Tuning an antibody Fv against an eIF4G3-like protein

The starting design was an antibody Fv, a heavy and a light variable domain, set against a eukaryotic translation initiation factor 4 gamma 3-like protein from Euteleostomi, possibly just one domain of it. Every structure here, and every verdict on whether binding rose, fell or held, was computed rather than measured.

Target sequence: MADSSSFRVDTAVIKQRVPILLKYLDSDTEKELQALYALQASIVKLDQPPNLLRMFFDCLYDEEVISEDAFYKWESSKDPAEQNGKGVALKSVTAFFTWLREAEEESEDN

Starting design: VH: EVQLVESGGGLVQPGGSLRLSCAASGFNVSDFEMHWVRQAPGKGLEWVASIDEVDDSISYADSVKGRFTISADTSKNTAYLQMNSLRAEDTAVYYCARYVMLALQYWGQGTLVTVSS VL: DIQMTQSPSSLSASVGDRVTITCRASQSVDDFLAWYQQKPGKAPKLLIYSADKLQSGVPSRFSGSRSGTDFTLTISSLQPEDFATYYCQQHYSTPWTFGQGTKVEIK

Residues are numbered sequentially along each chain, not by an antibody scheme. The heavy chain lay along the target helix bearing T94, A95, T98, W99 and E102, and also reached R54 and D58 on another helical stretch. The light chain met target D62 and E63, along with R8, T11 and K15 near the N-terminus. Each candidate was built on the running best and compared with it.

The first candidate was heavy F32->Y/light K53->N. Heavy F32, in CDR-H1, rested against target A95 and T98, while light K53, in CDR-L2, touched target D62 and formed a salt bridge with E63. The pair was judged likely to be highly detrimental to binding, and no reliable pose emerged. A hydroxyl added at a snug contact or the loss of a charge pair could have been responsible.

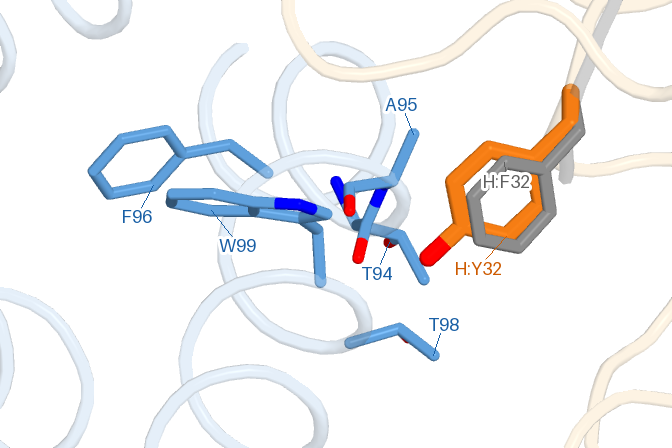
Heavy F32->Y, laid onto the earlier pose near target A95, T98 and W99, with the old side chain gray, the new one orange and target residues blue. Throughout, dashed lines are the polar contacts of just the one model drawn; the text goes by what most predictions agree on, which may be fewer bonds.

Heavy D52->N/heavy R98->Q neutralized two charges. D52, in CDR-H2, had hydrogen-bonded to target N51, and R98, in CDR-H3, had paired with target E102. The substitutions were predicted to weaken binding greatly, and the complex could not be placed with confidence. Glutamine cannot make arginine's salt bridge, a plausible cost, though D52->N may have contributed.

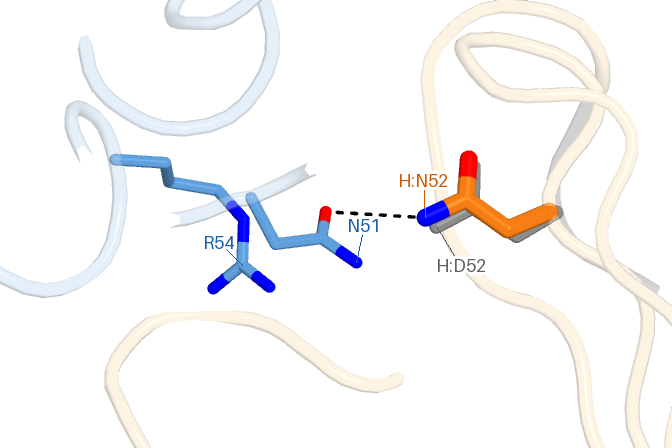
Heavy D52->N beside target N51 and R54.

Heavy M101->R/heavy Y106->L changed CDR-H3, where M101 lay against target D58 and W99 and Y106 hydrogen-bonded to target E106. What this variant did to predicted binding was improve it, and it became the running best. R101 formed salt bridges with target D58 and D62, hydrogen-bonded to the D58 backbone and lay against Y61, F96 and W99. L106 made no lasting contact, while heavy L102 now touched target D58. Arginine probably suited this mix of acids and aromatics, although the two substitutions were not separated.

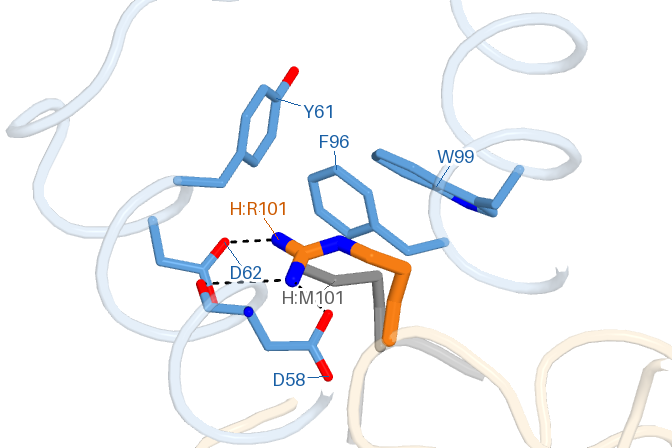
Heavy M101->R among target D58, Y61, D62, F96 and W99.

Next came heavy V100->L/light Y49->N. Heavy V100 sat against target A95 and W99, and light Y49, a framework residue, touched and hydrogen-bonded to target D62. In the modelling, this binder fell far short of the running best and had no dependable pose. Leucine may have crowded the helix, or asparagine may have been too short to replace the ring.

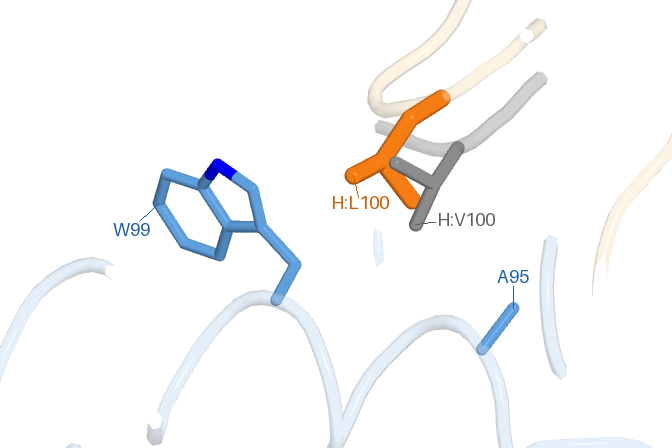
Heavy V100->L next to target A95 and W99.

Heavy D31->L/heavy L102->T altered the residues touching target T94 and D58, respectively. The combination was judged likely to be detrimental to binding. L31 still met T94, but T102 lost its hold on D58. Heavy D52 traded a salt bridge with target R54, present in the running best, for a hydrogen bond to N51, and light D30 lost its packing against target T11. The smaller threonine may have left a gap, with no evident compensation from the leucine.

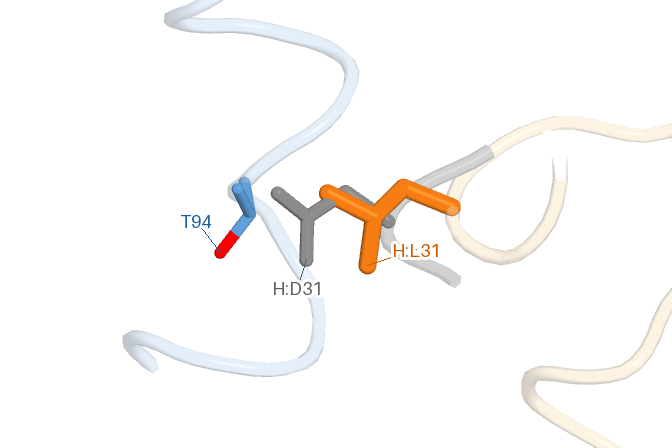
Heavy D31->L beside target T94.

Heavy V100->T/heavy R101->K made conservative swaps at the valine against target A95 and W99 and the arginine spanning target D58 and D62. They were predicted to weaken binding. T100 kept only W99. K101 retained the D58 backbone bond, the D62 salt bridge and W99, but lost the D58 salt bridge and the contacts with Y61 and F96. The heavy D52 bridge and heavy L102 contact also went. Positive charge alone was apparently insufficient, though the more polar threonine could share the blame.

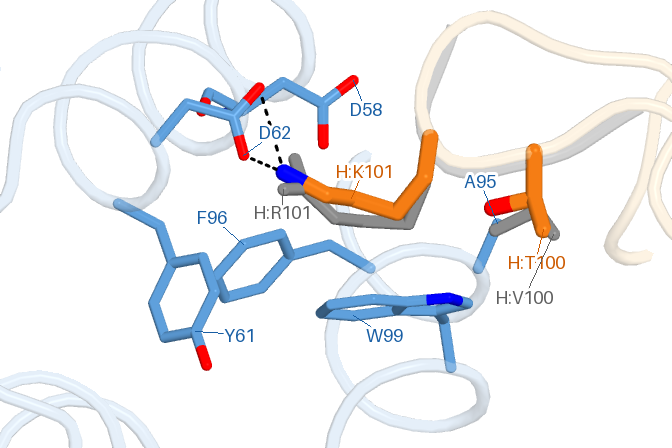
Heavy V100->T/heavy R101->K with target D58, Y61, D62, A95, F96 and W99.

Heavy F32->D replaced the ring lying on target A95 and T98. Its predicted effect was to reduce binding sharply, leaving no trustworthy pose. As a lone substitution, it showed that this position mattered in the model. A short, charged side chain probably could neither cover those small helix residues nor tolerate being shielded from water.

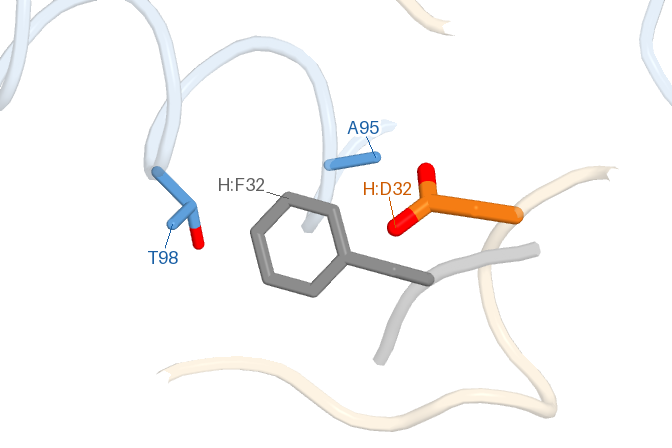
Heavy F32->D facing target A95 and T98.

Heavy R98->L/heavy V100->Y changed the partner of target E102 and the valine on target A95 and W99. The binder was computed to underperform the running best by a wide margin, with its placement unresolved. Losing the salt bridge and forcing a large ring into a valine's space were both plausible causes.

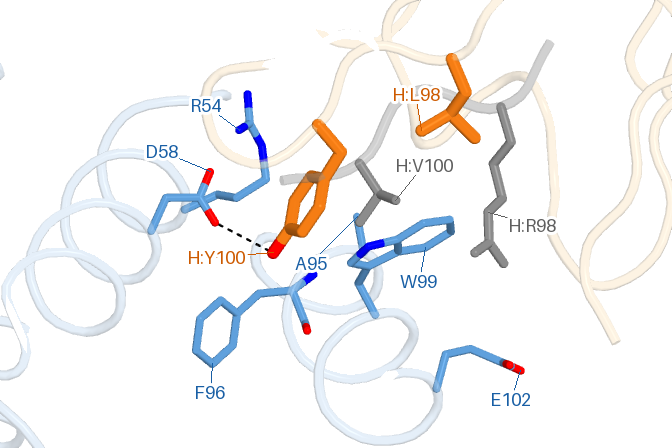
Heavy R98->L/heavy V100->Y near target A95, W99 and E102.

In heavy V54->D/heavy Q105->K, the CDR-H2 valine had only grazed target K91 and S92, while the CDR-H3 glutamine had hydrogen-bonded to target W99. The pair was rated likely to be very harmful to binding, and no convincing pose was found. Lysine cannot accept a hydrogen bond from a tryptophan ring as glutamine can, and aspartate added charge to an already acidic loop. Either might have mattered.

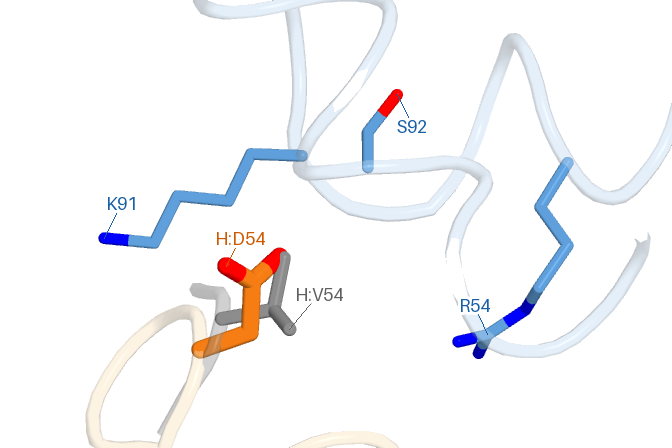
Heavy V54->D near target R54, K91 and S92.

Heavy F32->L/heavy E33->N changed CDR-H1 neighbors, one resting on target A95 and T98, the other salt-bridged to target R54. This was predicted to weaken binding severely, and the pose became uncertain. Leucine preserved nonpolar character but perhaps not the necessary shape, while asparagine gave up the charge that matched R54.

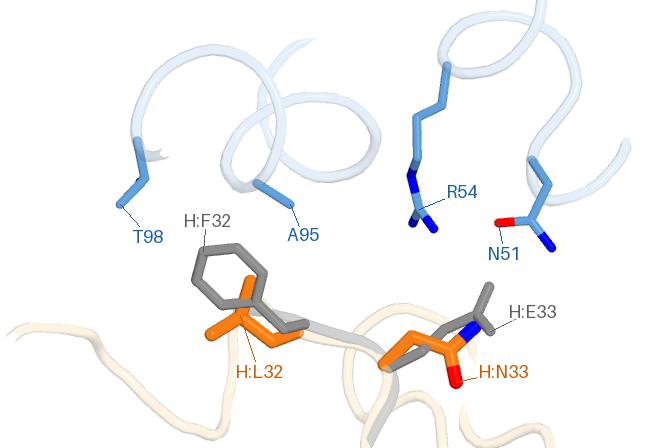
Heavy F32->L/heavy E33->N, laid onto the earlier pose near target N51, R54, A95 and T98.

Heavy G26->N/heavy E33->Y combined a CDR-H1 glycine that skimmed target E102 with the glutamate paired to target R54. The variant reduced predicted binding. N26 remained marginal and Y33 found no stable partner, while heavy V100 lost target A95 and heavy R101 lost target F96. Removing the salt bridge may have loosened the fit nearby.

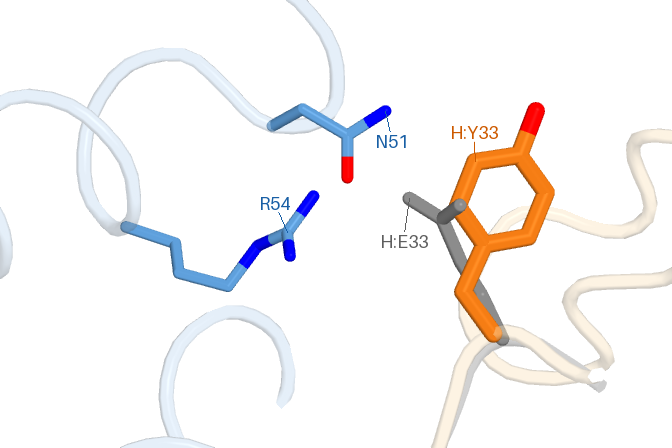
Heavy E33->Y beside target N51 and R54.

Heavy R101->F/light D30->R followed. Heavy R101 bridged target D58 and D62, and light D30, in CDR-L1, hydrogen-bonded to the side chain and backbone of target T11 while sitting near the like-charged D10. The modelled binder underperformed the running best. F101 lay against target D58, Y61, D62 and W99 without polar bonds. Light R30 paired with target D10 and light D52 with target K15, but light positions 30 and 32 both lost T11. The new salt bridges evidently did not repay what was lost at the two sites.

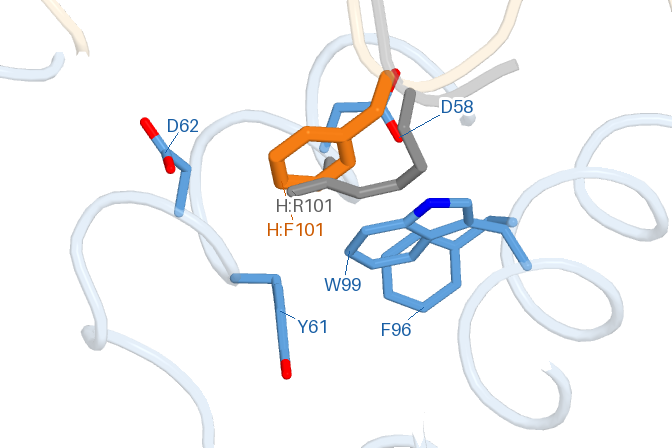
Heavy R101->F among target D58, Y61, D62, F96 and W99.

Light F32->K/light Y49->F changed a CDR-L1 ring touching target T11 and the tyrosine bonded to target D62. The pair was judged likely to be neutral for binding and was not carried forward. K32 only brushed target V9 and T11, and F49 still leaned on D62 without the hydrogen bond. Light D31 gained packing against T11 as light D30 lost some of its grip there. Neither the ring at 32 nor the hydroxyl at 49 seemed essential.

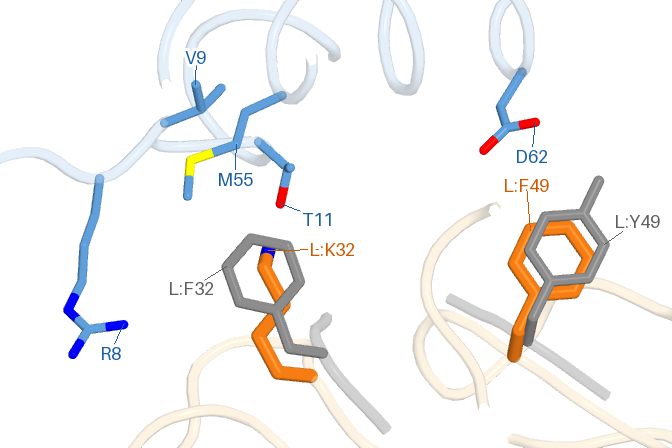
Light F32->K/light Y49->F with target V9, T11 and D62.

Heavy F32->G/heavy V54->T removed the side chain on target A95 and T98 and altered the valine at the edge of target K91 and S92. The substitutions were predicted to weaken binding drastically, and no credible pose remained. The missing ring was the obvious suspect, consistent with the other changes at heavy F32, but threonine was not tested alone.

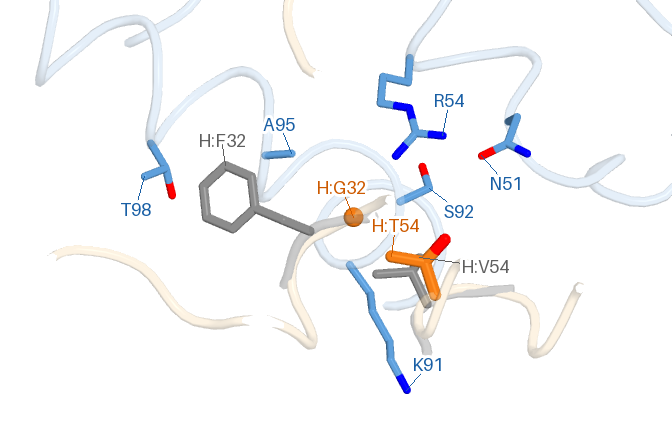
Heavy F32->G/heavy V54->T near target K91, S92, A95 and T98.

Heavy D55->S shortened a CDR-H2 residue that touched target P50 and hydrogen-bonded to target N51. What it did to computed binding was improve it, making this the running best. S55 kept P50 but not the hydrogen bond, and heavy D52 lost its bridge to target R54. The contacts did not explain the gain. Perhaps a loop crowded with acids benefited from shedding one.

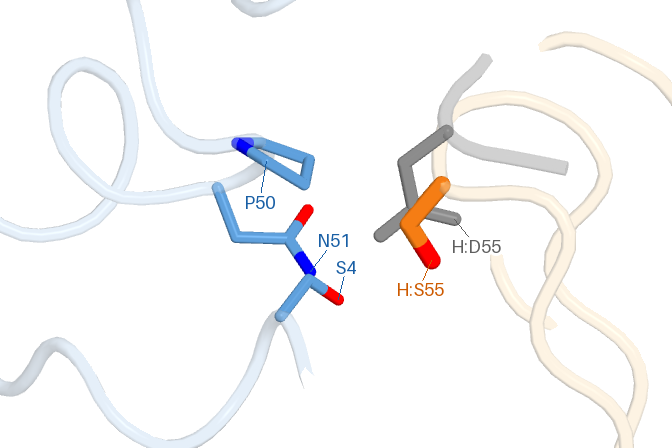
Heavy D55->S beside target P50 and N51.

Heavy E33->Q/light K53->H altered the salt bridges to target R54 and E63, respectively; the lysine also touched target D62. This binder was predicted to underperform the running best. Q33 hardly reached R54, while H53 stayed against D62 and hydrogen-bonded to E63. Similar size or a hydrogen bond apparently could not stand in for charge at one or both sites.

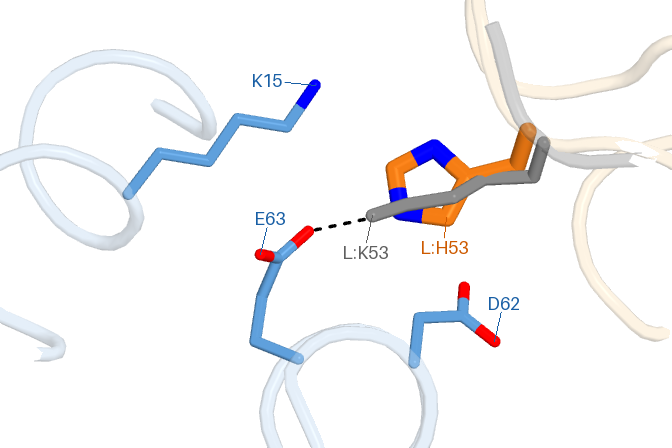
Light K53->H near target K15, D62 and E63.

Heavy S57->F/heavy R101->H paired a CDR-H2 serine that had no regular target contact with the arginine lying among target D58, Y61, D62, F96 and W99. The combination was judged likely to benefit binding and became the running best. F57 likewise had no settled contact. H101 hydrogen-bonded to both D58 and D62 and lay against them and W99. A compact polar ring may have served both acids without needing salt bridges, though an indirect contribution from F57 could not be excluded.

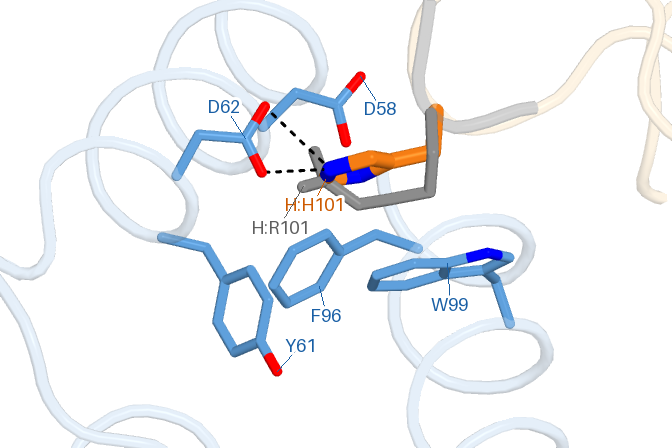
Heavy R101->H among target D58, Y61, D62, F96 and W99.

Heavy V54->N changed the valine that lightly touched target K91 and S92. It was predicted to weaken binding. N54 just grazed K91, heavy E53 gained a salt bridge with target R54, and heavy F57 replaced heavy S55 against target P50. Those shifts suggested that valine helped shape the loop despite its slight contact.

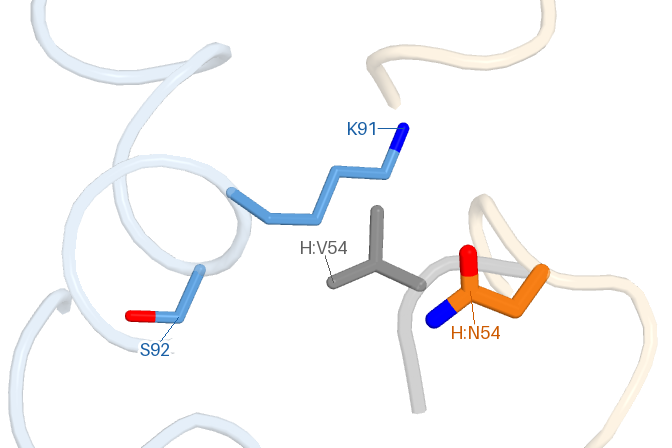
Heavy V54->N near target K91 and S92.

The best design overall carried heavy D55->S/S57->F/M101->H/Y106->L, with the light chain unchanged. It was predicted to bind far better than the start, with a confidently modelled interface.

Final design: VH: EVQLVESGGGLVQPGGSLRLSCAASGFNVSDFEMHWVRQAPGKGLEWVASIDEVSDFISYADSVKGRFTISADTSKNTAYLQMNSLRAEDTAVYYCARYVHLALQLWGQGTLVTVSS VL: DIQMTQSPSSLSASVGDRVTITCRASQSVDDFLAWYQQKPGKAPKLLIYSADKLQSGVPSRFSGSRSGTDFTLTISSLQPEDFATYYCQQHYSTPWTFGQGTKVEIK

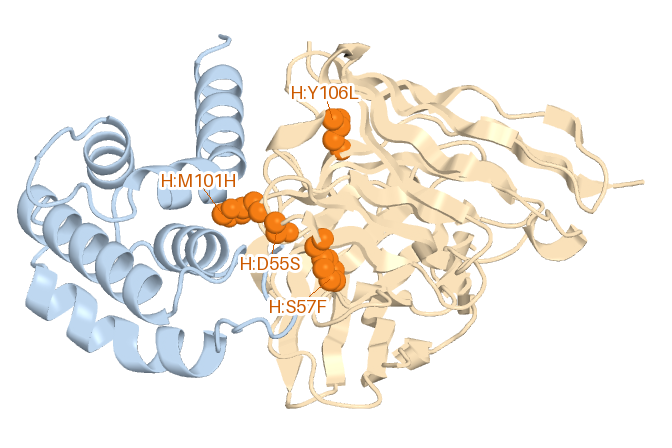
The whole final complex, with the target pale blue, the binder pale orange and side chains that differ from the start as orange spheres.

For this target, the predictions favored a close nonpolar fit along the helix bearing A95, T98 and W99, supplied by phenylalanine at heavy 32 and valine at heavy 100. Every candidate replacing either fared worse, although only heavy F32->D was isolated. At heavy 101 they favored a flat, polar group able to engage the side chains of both target D58 and D62 while lying against W99. Histidine and arginine did this, whereas methionine, lysine and phenylalanine did not.

Around that center, the favored designs kept matched charges: heavy E33 with target R54, heavy R98 with target E102 and light K53 with target E63. They also retained heavy Q105 bonded to target W99, heavy L102 against target D58, a ring at light 49 against target D62, and light D30 and D31 at target T11. The evidence for all of these came from paired substitutions. In CDR-H2, single substitutions supported serine over aspartate at heavy 55 and valine over asparagine at heavy 54. The predictions argued against stripping the heavy F32 ring, enlarging heavy V100 or neutralizing those charge pairs, and against assuming that an extra salt bridge would make a better binder.